Designing a minibinder against an alphaproteobacterial adenylate cyclase

The target was an adenylate cyclase from Alphaproteobacteria, possibly a single domain of the protein. Its site combined exposed strands, an adjoining helix and nearby loops.

Target sequence: MALEIERKFLLASDDWRKSVNETRHIRQGYLCNDERASLRVRIVDDEKAYLTIKSGKAAISRDEYEYAIPLEDGEELIAKCAGRLIEKTRHIIRQGHLAWEIDVFEDRNAGLVVAEIELDHPDQEFEHPDWLGEEVSGDGRYTNASLSQHPYHDWT

Starting design, an 85-residue minibinder: GKDDDDKDIEKELEEFEKELDKLKDRLKKKKKDDDDDDDDYAEMLFMLTALASALAAMPGNSEISKDIIKILIRILPRLKKKLKR

Backbone model:
């Protein structure tokens, strides 16, 4: 069983761009998404495909299992997600043994930038960089699952 | 919901469950070695069973759900154990 523990933030400035270590282009979609479990396909840099299974409905942590799949199978699955795809560029900033993932969303979610940090423990403290803005961890609208169904462009 | 799609998806779900059962049986034989990685694989298989139920319960039981199940049946034997980061 693998737990994912993360915190989400908006950005207060663009100063984080100076610190980026690597980037990845991501296309992803949900094949099935309900209260019991979700099934997600993700294509990274148009080169690698992954199938992710998440369980539960906790806002901060869920059981997560991720598996590499052949790229052609991933592309076939992505085609079944028409109209509910998320496209983003993920920027990675390393901070000690932790890493910030700053997602710059594209297409239907363009204009949205979200910073995430994955933690070892729910109560773990970490340094807040100056570019970090408001925490939105408890706001379900910012989840990738929610953004796939209710994109940022439709927020009113 | 009076179209034949509901009946067709039951066949795909049965085939999917049979493939899951094959993987579960192979996992039982491997568990003689008491490998912790096999426990993660067994949990994945139980999650996929829950997903099959969720796909069957989706409104309309569309051709899209059947296509997804067919792809999953093809992928299941090739899933490598865990790729957690």
């Amino acid at each position: 069983m693998a737990l994912e523990i993360e915190r989400k933030f908006l950005l207060a400035s663009d100063d984080w761009r100076k610190s980026v270590n690597e980037t990845r282009h991501i296309r992803q979609g949900y094949l099935c998404n309900d209260e019991r479990a979700s099934l997600r396909v993700r294509i990274v840099d148009d080169e690698k495909a992954y199938l992710t299974i998440k369980s539960g409905k906790a806002a901060i942590s869920r059981d997560e299992y991720e598996y590499a799949i052949p790229l052609e199978d991933g592309e076939e699955l992505i085609a079944k997600c028409a109209g509910r795809l998320i496209e983003k560029t993920r920027h990675i900033i390393r901070q000690g043994h932790l890493a910030w993932e700053i997602d710059v969303f594209e297409d239907r979610n363009a204009g949205l930038v979200v910073a995430e940090i994955e933690l070892d423990h729910p109560d773990q403290e970490f340094e807040h960089p100056d570019w970090l803005g408001e925490e939105v961890s408890g706001d379900g609208r910012y989840t990738n699952a929610s953004l796939s169904q209710h994109p940022y462009h439709d927020w009113t | 919901g009076k179209d034949d799609d509901d009946k067709d998806i039951e066949k795909e779900l049965e085939e999917f469950e049979k493939e899951l059962d094959k993987l579960k049986d192979r996992l039982k034989k491997k568990k003689k070695d008491d490998d912790d990685d096999d426990d993660d694989y067994a949990e994945m298989l139980f999650m996929l069973t829950a997903l099959a139920s969720a796909l069957a319960a989706m409104p309309g039981n569309s051709e899209i759900s059947k296509d997804i199940i067919k792809i999953l049946i093809r992928i299941l034997p090739r899933l490598k154990k865990k790729l957690k980061r």

All structures and binding outcomes here were computed, and none was measured. The binder's second helix lay along the target's strands, around Ile53, Tyr65 and Tyr67, while its third met the target's helix from Asp73 to Lys80. Each trial mutated the working design, the best so far and initially the starting design, and was compared with it.

Trial 1. R74Y, I75F and L79P changed the third helix, where Arg74 formed salt bridges with the target's Asp73 and Glu76, Ile75 rested against Asp73, and Leu79 grazed Ile69. The set was predicted to be strongly deleterious and was dropped. No reliable binding arrangement emerged. Lost charge pairing, added bulk or a helix-breaking proline could each have been responsible.

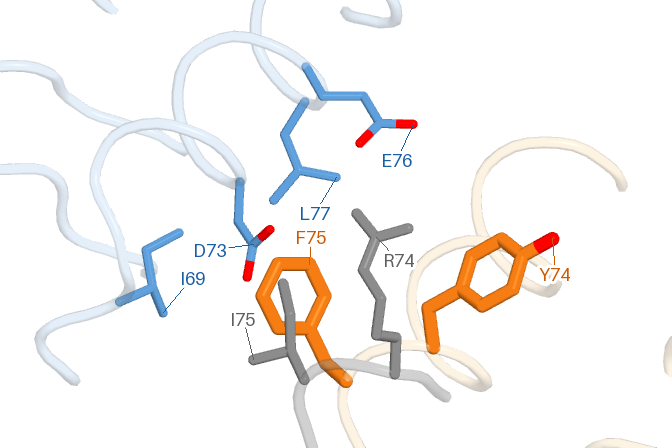
I75F and R74Y near the target's Ile69, Asp73, Glu76 and Leu77, with old side chains gray, new ones orange and target residues blue. The close-ups each come from a single predicted structure, whose polar contacts are dashed; the text counts only contacts that most of the models share.

Trial 2. M47S and L51K in the second helix came with L83Y in the third. Met47 had touched the target's Ile53, Ser55 and Tyr65; binder Leu51 had touched Cys32, Ala37, Ser38, Leu39 and Ile53; Leu83 had no consistent partner. The prediction was strongly deleterious, with no dependable placement of the binder. Shrinking one nonpolar side chain and charging another plausibly undermined the packing on the strands.

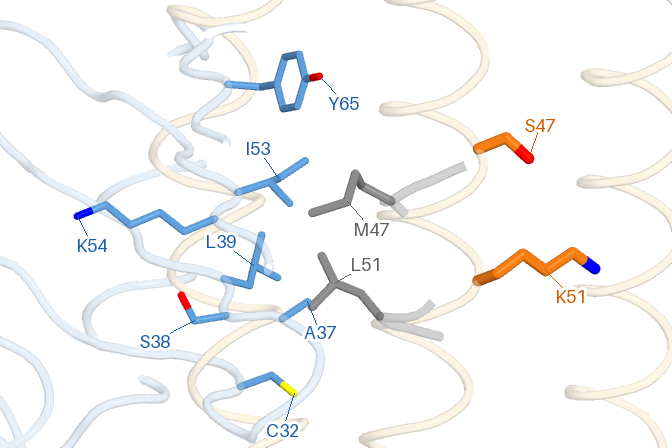
L51K and M47S beside the target's Cys32, Leu39, Ile53 and Tyr65.

Trial 3. R74H alone replaced the arginine that paired with the target's Asp73 and Glu76. It was predicted to be strongly deleterious, leaving the complex uncertain and the working design unchanged. Histidine is shorter and mostly uncharged at neutral pH, so it probably could not serve both carboxylates.

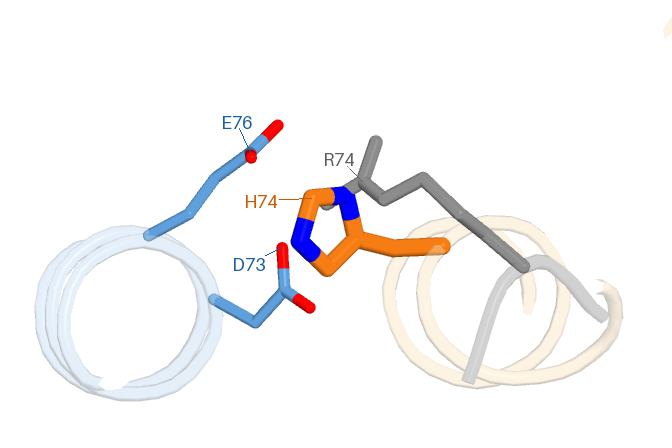
R74H next to the target's Asp73 and Glu76.

Trial 4. D40R and M44F in the second helix accompanied I64N in the third. Asp40 had skimmed the target's Tyr65 and Tyr67, Met44 had lain against Ile53 and Tyr67, and Ile64 had brushed Lys80. Predicted to be beneficial, the trio became the working design. Arg40 hydrogen-bonded to the target's Glu64 backbone, Phe44 added Tyr65 to its partners, and Asn64 still only brushed Lys80. Binder Tyr41 and Leu48 gained contacts with Tyr67 and Leu39 respectively, while binder Leu51 lost Cys32 and Leu72 lost Leu39. Arginine's reach and a ring among tyrosines may both have helped, but neither was tested alone.

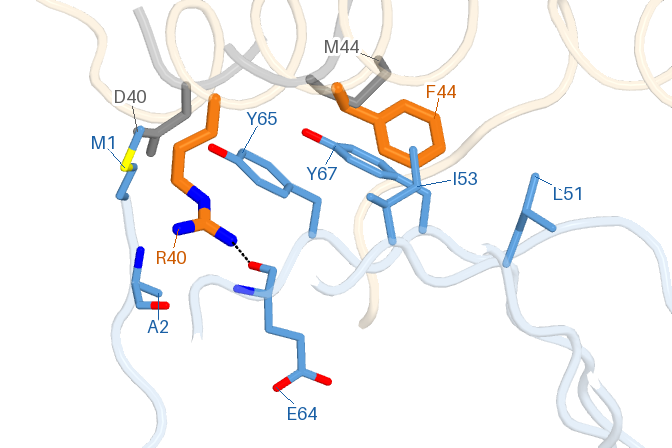
M44F and D40R with the target's Leu51, Ile53, Glu64, Tyr65 and Tyr67.

Trial 5. L48I, R74H and R78N spanned both contact helices. Leu48 had sat on the target's Leu39 and Ile53, Arg74 had bridged Asp73 and Glu76, and Arg78 had touched Pro70 and paired with Glu72 and Asp73. The combination was predicted to be strongly deleterious and yielded no trustworthy complex. R74H had already done as much alone, so little could be inferred about the other two.

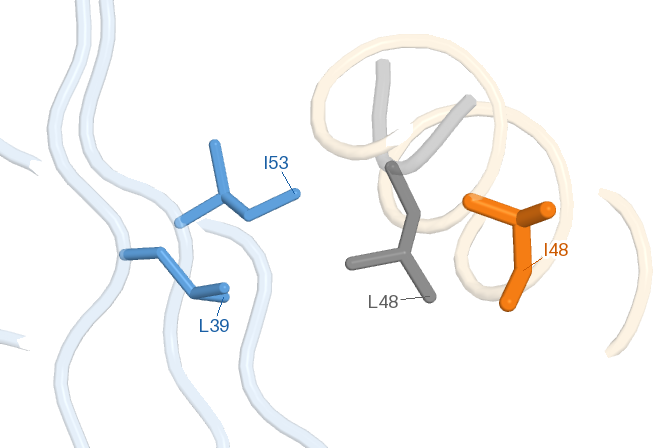
L48I beside the target's Leu39 and Ile53.

Trial 6. L51F, D67N and R85L altered binder Leu51, which contacted the target's Ala37, Leu39 and Ile53; Asp67, which formed a salt bridge with Lys80; and the terminal Arg85, near the like-charged Lys48. Together they were predicted to be strongly deleterious, and the binder's position became unclear. The ring may have crowded the strands, or neutral asparagine may have released Lys80.

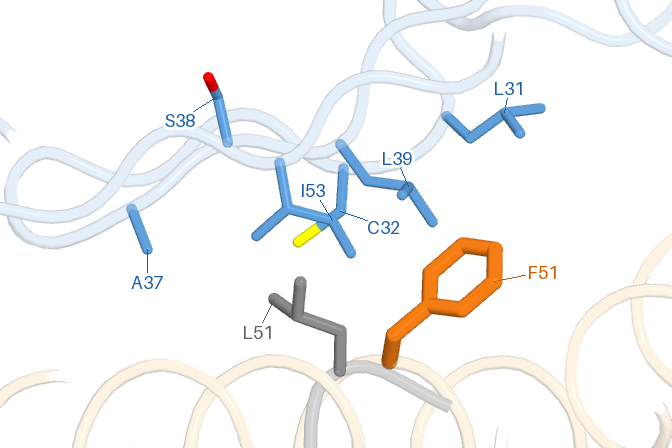
L51F near the target's Cys32, Ala37, Leu39 and Ile53.

Trial 7. R85K exchanged the terminal arginine near the target's Lys48 for another positive residue. This was predicted to be neutral and was not retained. Lys85 had no lasting target contact, and although binder Leu51 regained Cys32, the tail seemed to matter little.

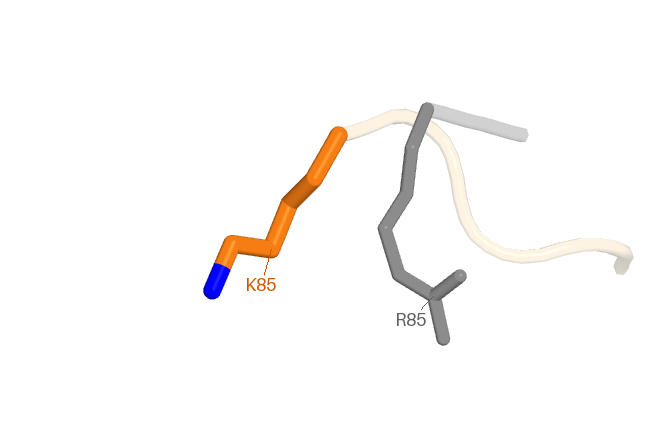
R85K, with no target residue close enough to draw.

Trial 8. I68L and R78Y changed the third helix, where Ile68 lay against the target's Leu31 and Lys80, and Arg78 met Pro70, Glu72 and Asp73. The pair came out as strongly deleterious in the prediction, with no convincing binding geometry. Leucine's different branching may have fitted poorly, or tyrosine may have been a bulky, uncharged mismatch for the acidic patch.

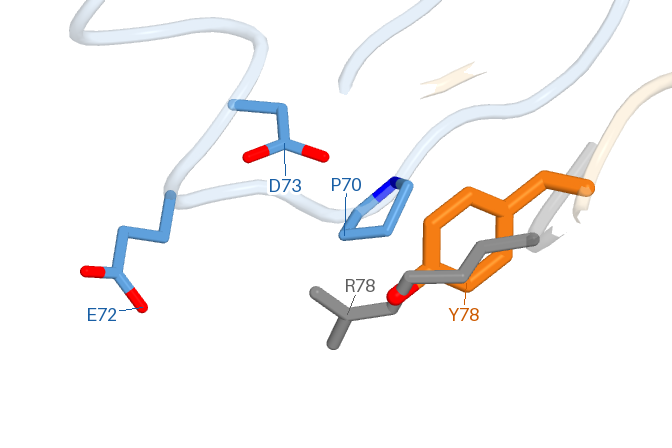
R78Y by the target's Pro70, Glu72 and Asp73.

Trial 9. Y41L and A42L changed neighbors in the second helix. Tyr41 had leaned on the target's Tyr67 and hydrogen-bonded to it through the backbone, whereas Ala42 had no regular partner. The mutations were predicted to be beneficial and entered the working design. Leu41 kept both interactions and Leu42 made none, so the contacts did not explain the gain. Better packing within the binder was one possibility.

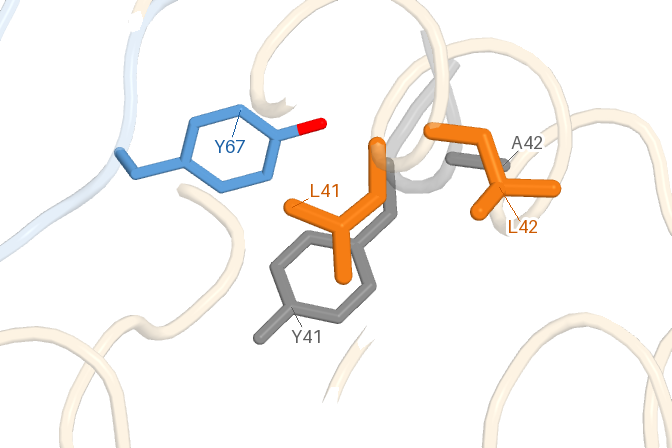
Y41L and A42L beside the target's Tyr67.

Trial 10. K11E, E43Q and L55Q affected Lys11, in the first helix and off the interface; Glu43, which touched and hydrogen-bonded to the target's Tyr65; and Leu55, which rested on Cys32. The set was predicted to be deleterious and was discarded. Glu11 stayed clear of the target, Gln43 kept its packing but lost the hydrogen bond, and Gln55 only grazed Leu31 and Cys32. A polar group replacing the nonpolar contact at 55 was one plausible cause.

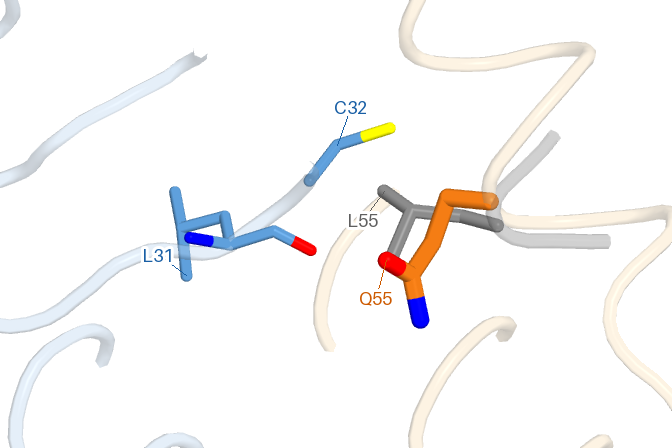
L55Q near the target's Leu31 and Cys32.

Trial 11. L48V shortened the second-helix side chain lying on the target's Leu39 and Ile53. The mutation was predicted to be beneficial and was carried forward. Val48 kept both partners, while binder Leu72 regained Leu39 and Leu79 settled against Ile69. Binder Leu51 lost Ala37 and Leu39, and Arg78 lost Pro70. The smaller side chain may have let the helices reseat, bringing the third closer to the strands.

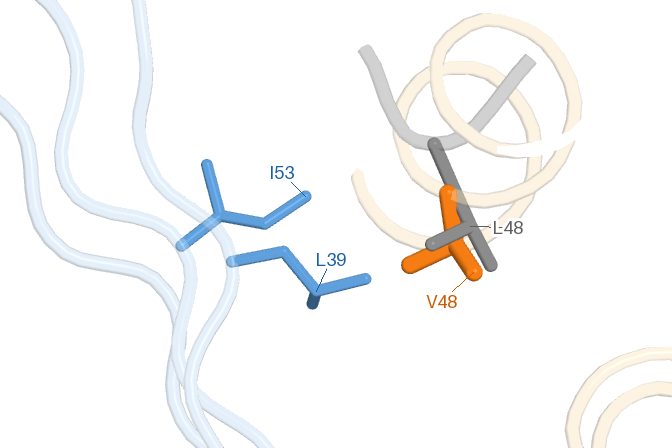
L48V against the target's Leu39 and Ile53.

Trial 12. D4E lengthened a first-helix residue that had no persistent target contact. The predicted effect was neutral, and the working design stood. Glu4 also stayed off the interface and kept the same charge, which likely explained the indifference.

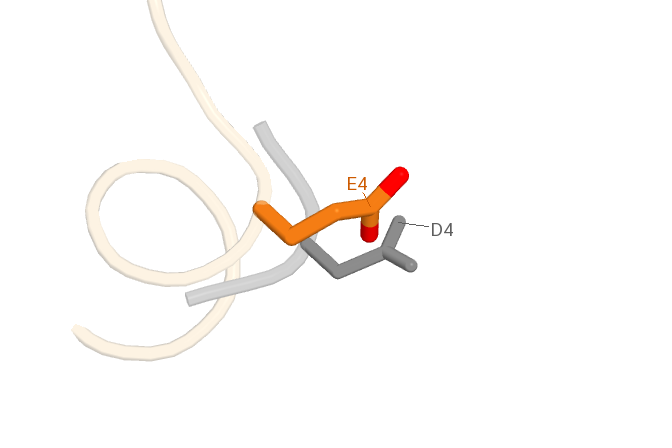
D4E, with no target residue near enough to show.

Trial 13. R40K, E43H and R78M replaced three charged residues. Arg40 had touched the target's Ala2 and Tyr65 and bonded to the Glu64 backbone, Glu43 had bonded to Tyr65, and Arg78 had paired with Asp73. The set was predicted to be neutral and was not adopted. Lys40 and His43 lay against Tyr65 without those hydrogen bonds, and Met78 traded the salt bridge for contact with Pro70. These polar interactions therefore appeared dispensable, unless gains masked losses.

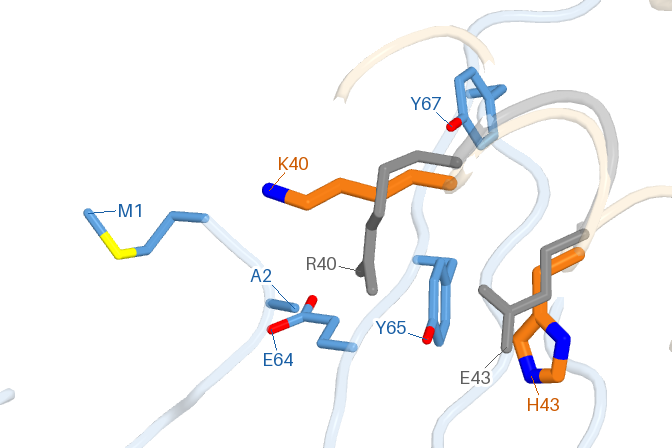
R40K and E43H around the target's Ala2, Glu64, Tyr65 and Tyr67.

Trial 14. D67Y, R74I and L79V changed the third helix, where Asp67 paired with the target's Lys80, Arg74 paired with Asp73 and Glu76, and Leu79 contacted Ile69. Prediction marked them as strongly deleterious, and no credible complex formed. Losing Arg74 might have sufficed, as in trial 3, and the charge opposite Lys80 was gone too.

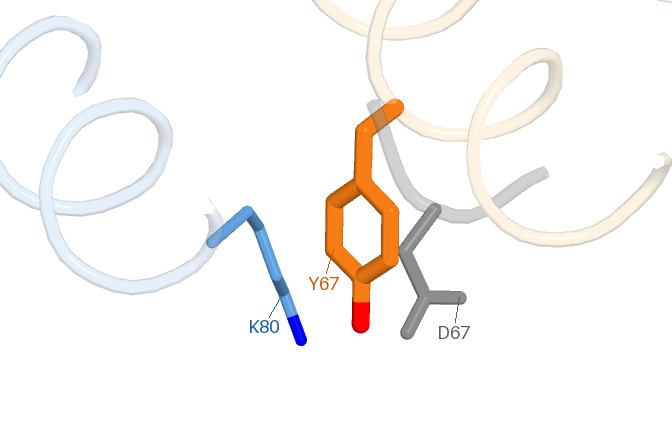
D67Y facing the target's Lys80.

Trial 15. R40I and D67W replaced Arg40, which met the target's Ala2, Glu64 and Tyr65, and Asp67, the salt-bridge partner of Lys80. They were predicted to be strongly deleterious, leaving the binder without a well-defined placement. Since Arg40's hydrogen bond had seemed expendable, suspicion fell more on the large, uncharged tryptophan, though isoleucine could not be cleared.

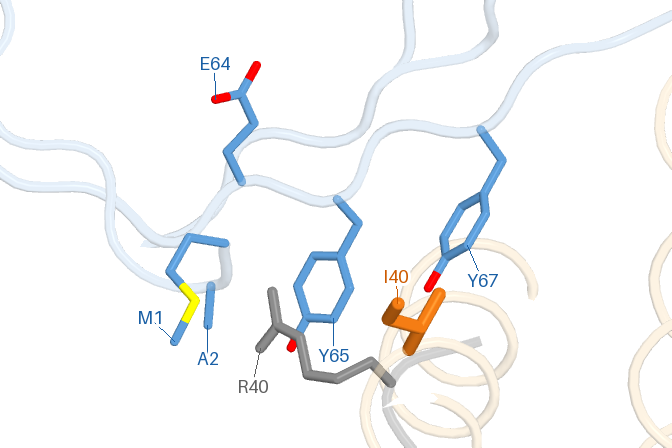
R40I near the target's Ala2, Glu64, Tyr65 and Tyr67.

The best design overall came from trial 11 and carried D40R, Y41L, A42L, M44F, L48V and I64N. It was predicted to be far better than the start, with a confidently modelled interface in which Asn64 also hydrogen-bonded to the target's Lys80 backbone.

Final design: GKDDDDKDIEKELEEFEKELDKLKDRLKKKKKDDDDDDDRLLEFLFMVTALASALAAMPGNSENSKDIIKILIRILPRLKKKLKR

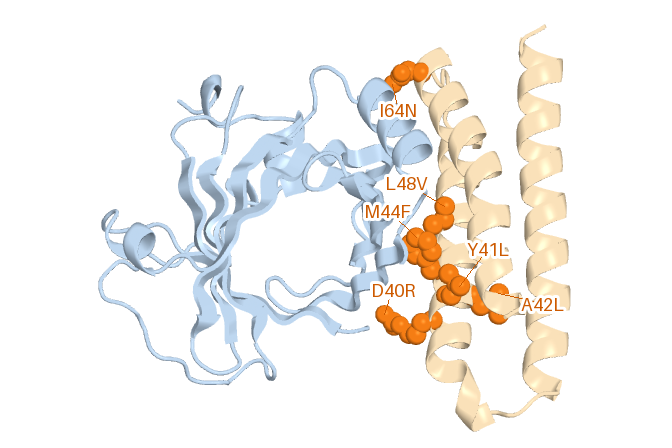
The final complex, with the target pale blue, the binder pale orange and side chains that differ from the start as orange spheres.

The predictions favored a nonpolar face on the target's strands. Binder Phe44 and Met47 covered Ile53 and the neighboring tyrosines, Leu41 met Tyr67, and Leu39 was shared by Leu72 and a small side chain at 48, where valine outperformed leucine. On the third helix, Ile68, Ile71, Ile75 and Leu79 continued this packing over the target's Leu31, Leu77 and Ile69.

Against the target's helix, the predictions favored complementary charges. Arginine at binder position 74, facing Asp73 and Glu76, had the clearest support. Aspartate at 67, facing Lys80, also looked important: every variant lacking it fared far worse, although each carried other mutations. Positions 40, 43 and 78 accepted some alternatives, and conservative swaps at 4 and 85 made no appreciable difference. Beyond removing those two key charges, the changes to avoid, on the weaker evidence of combined mutations, were proline in the third helix, polar residues at 47 and 55, and charge or added bulk at binder position 51.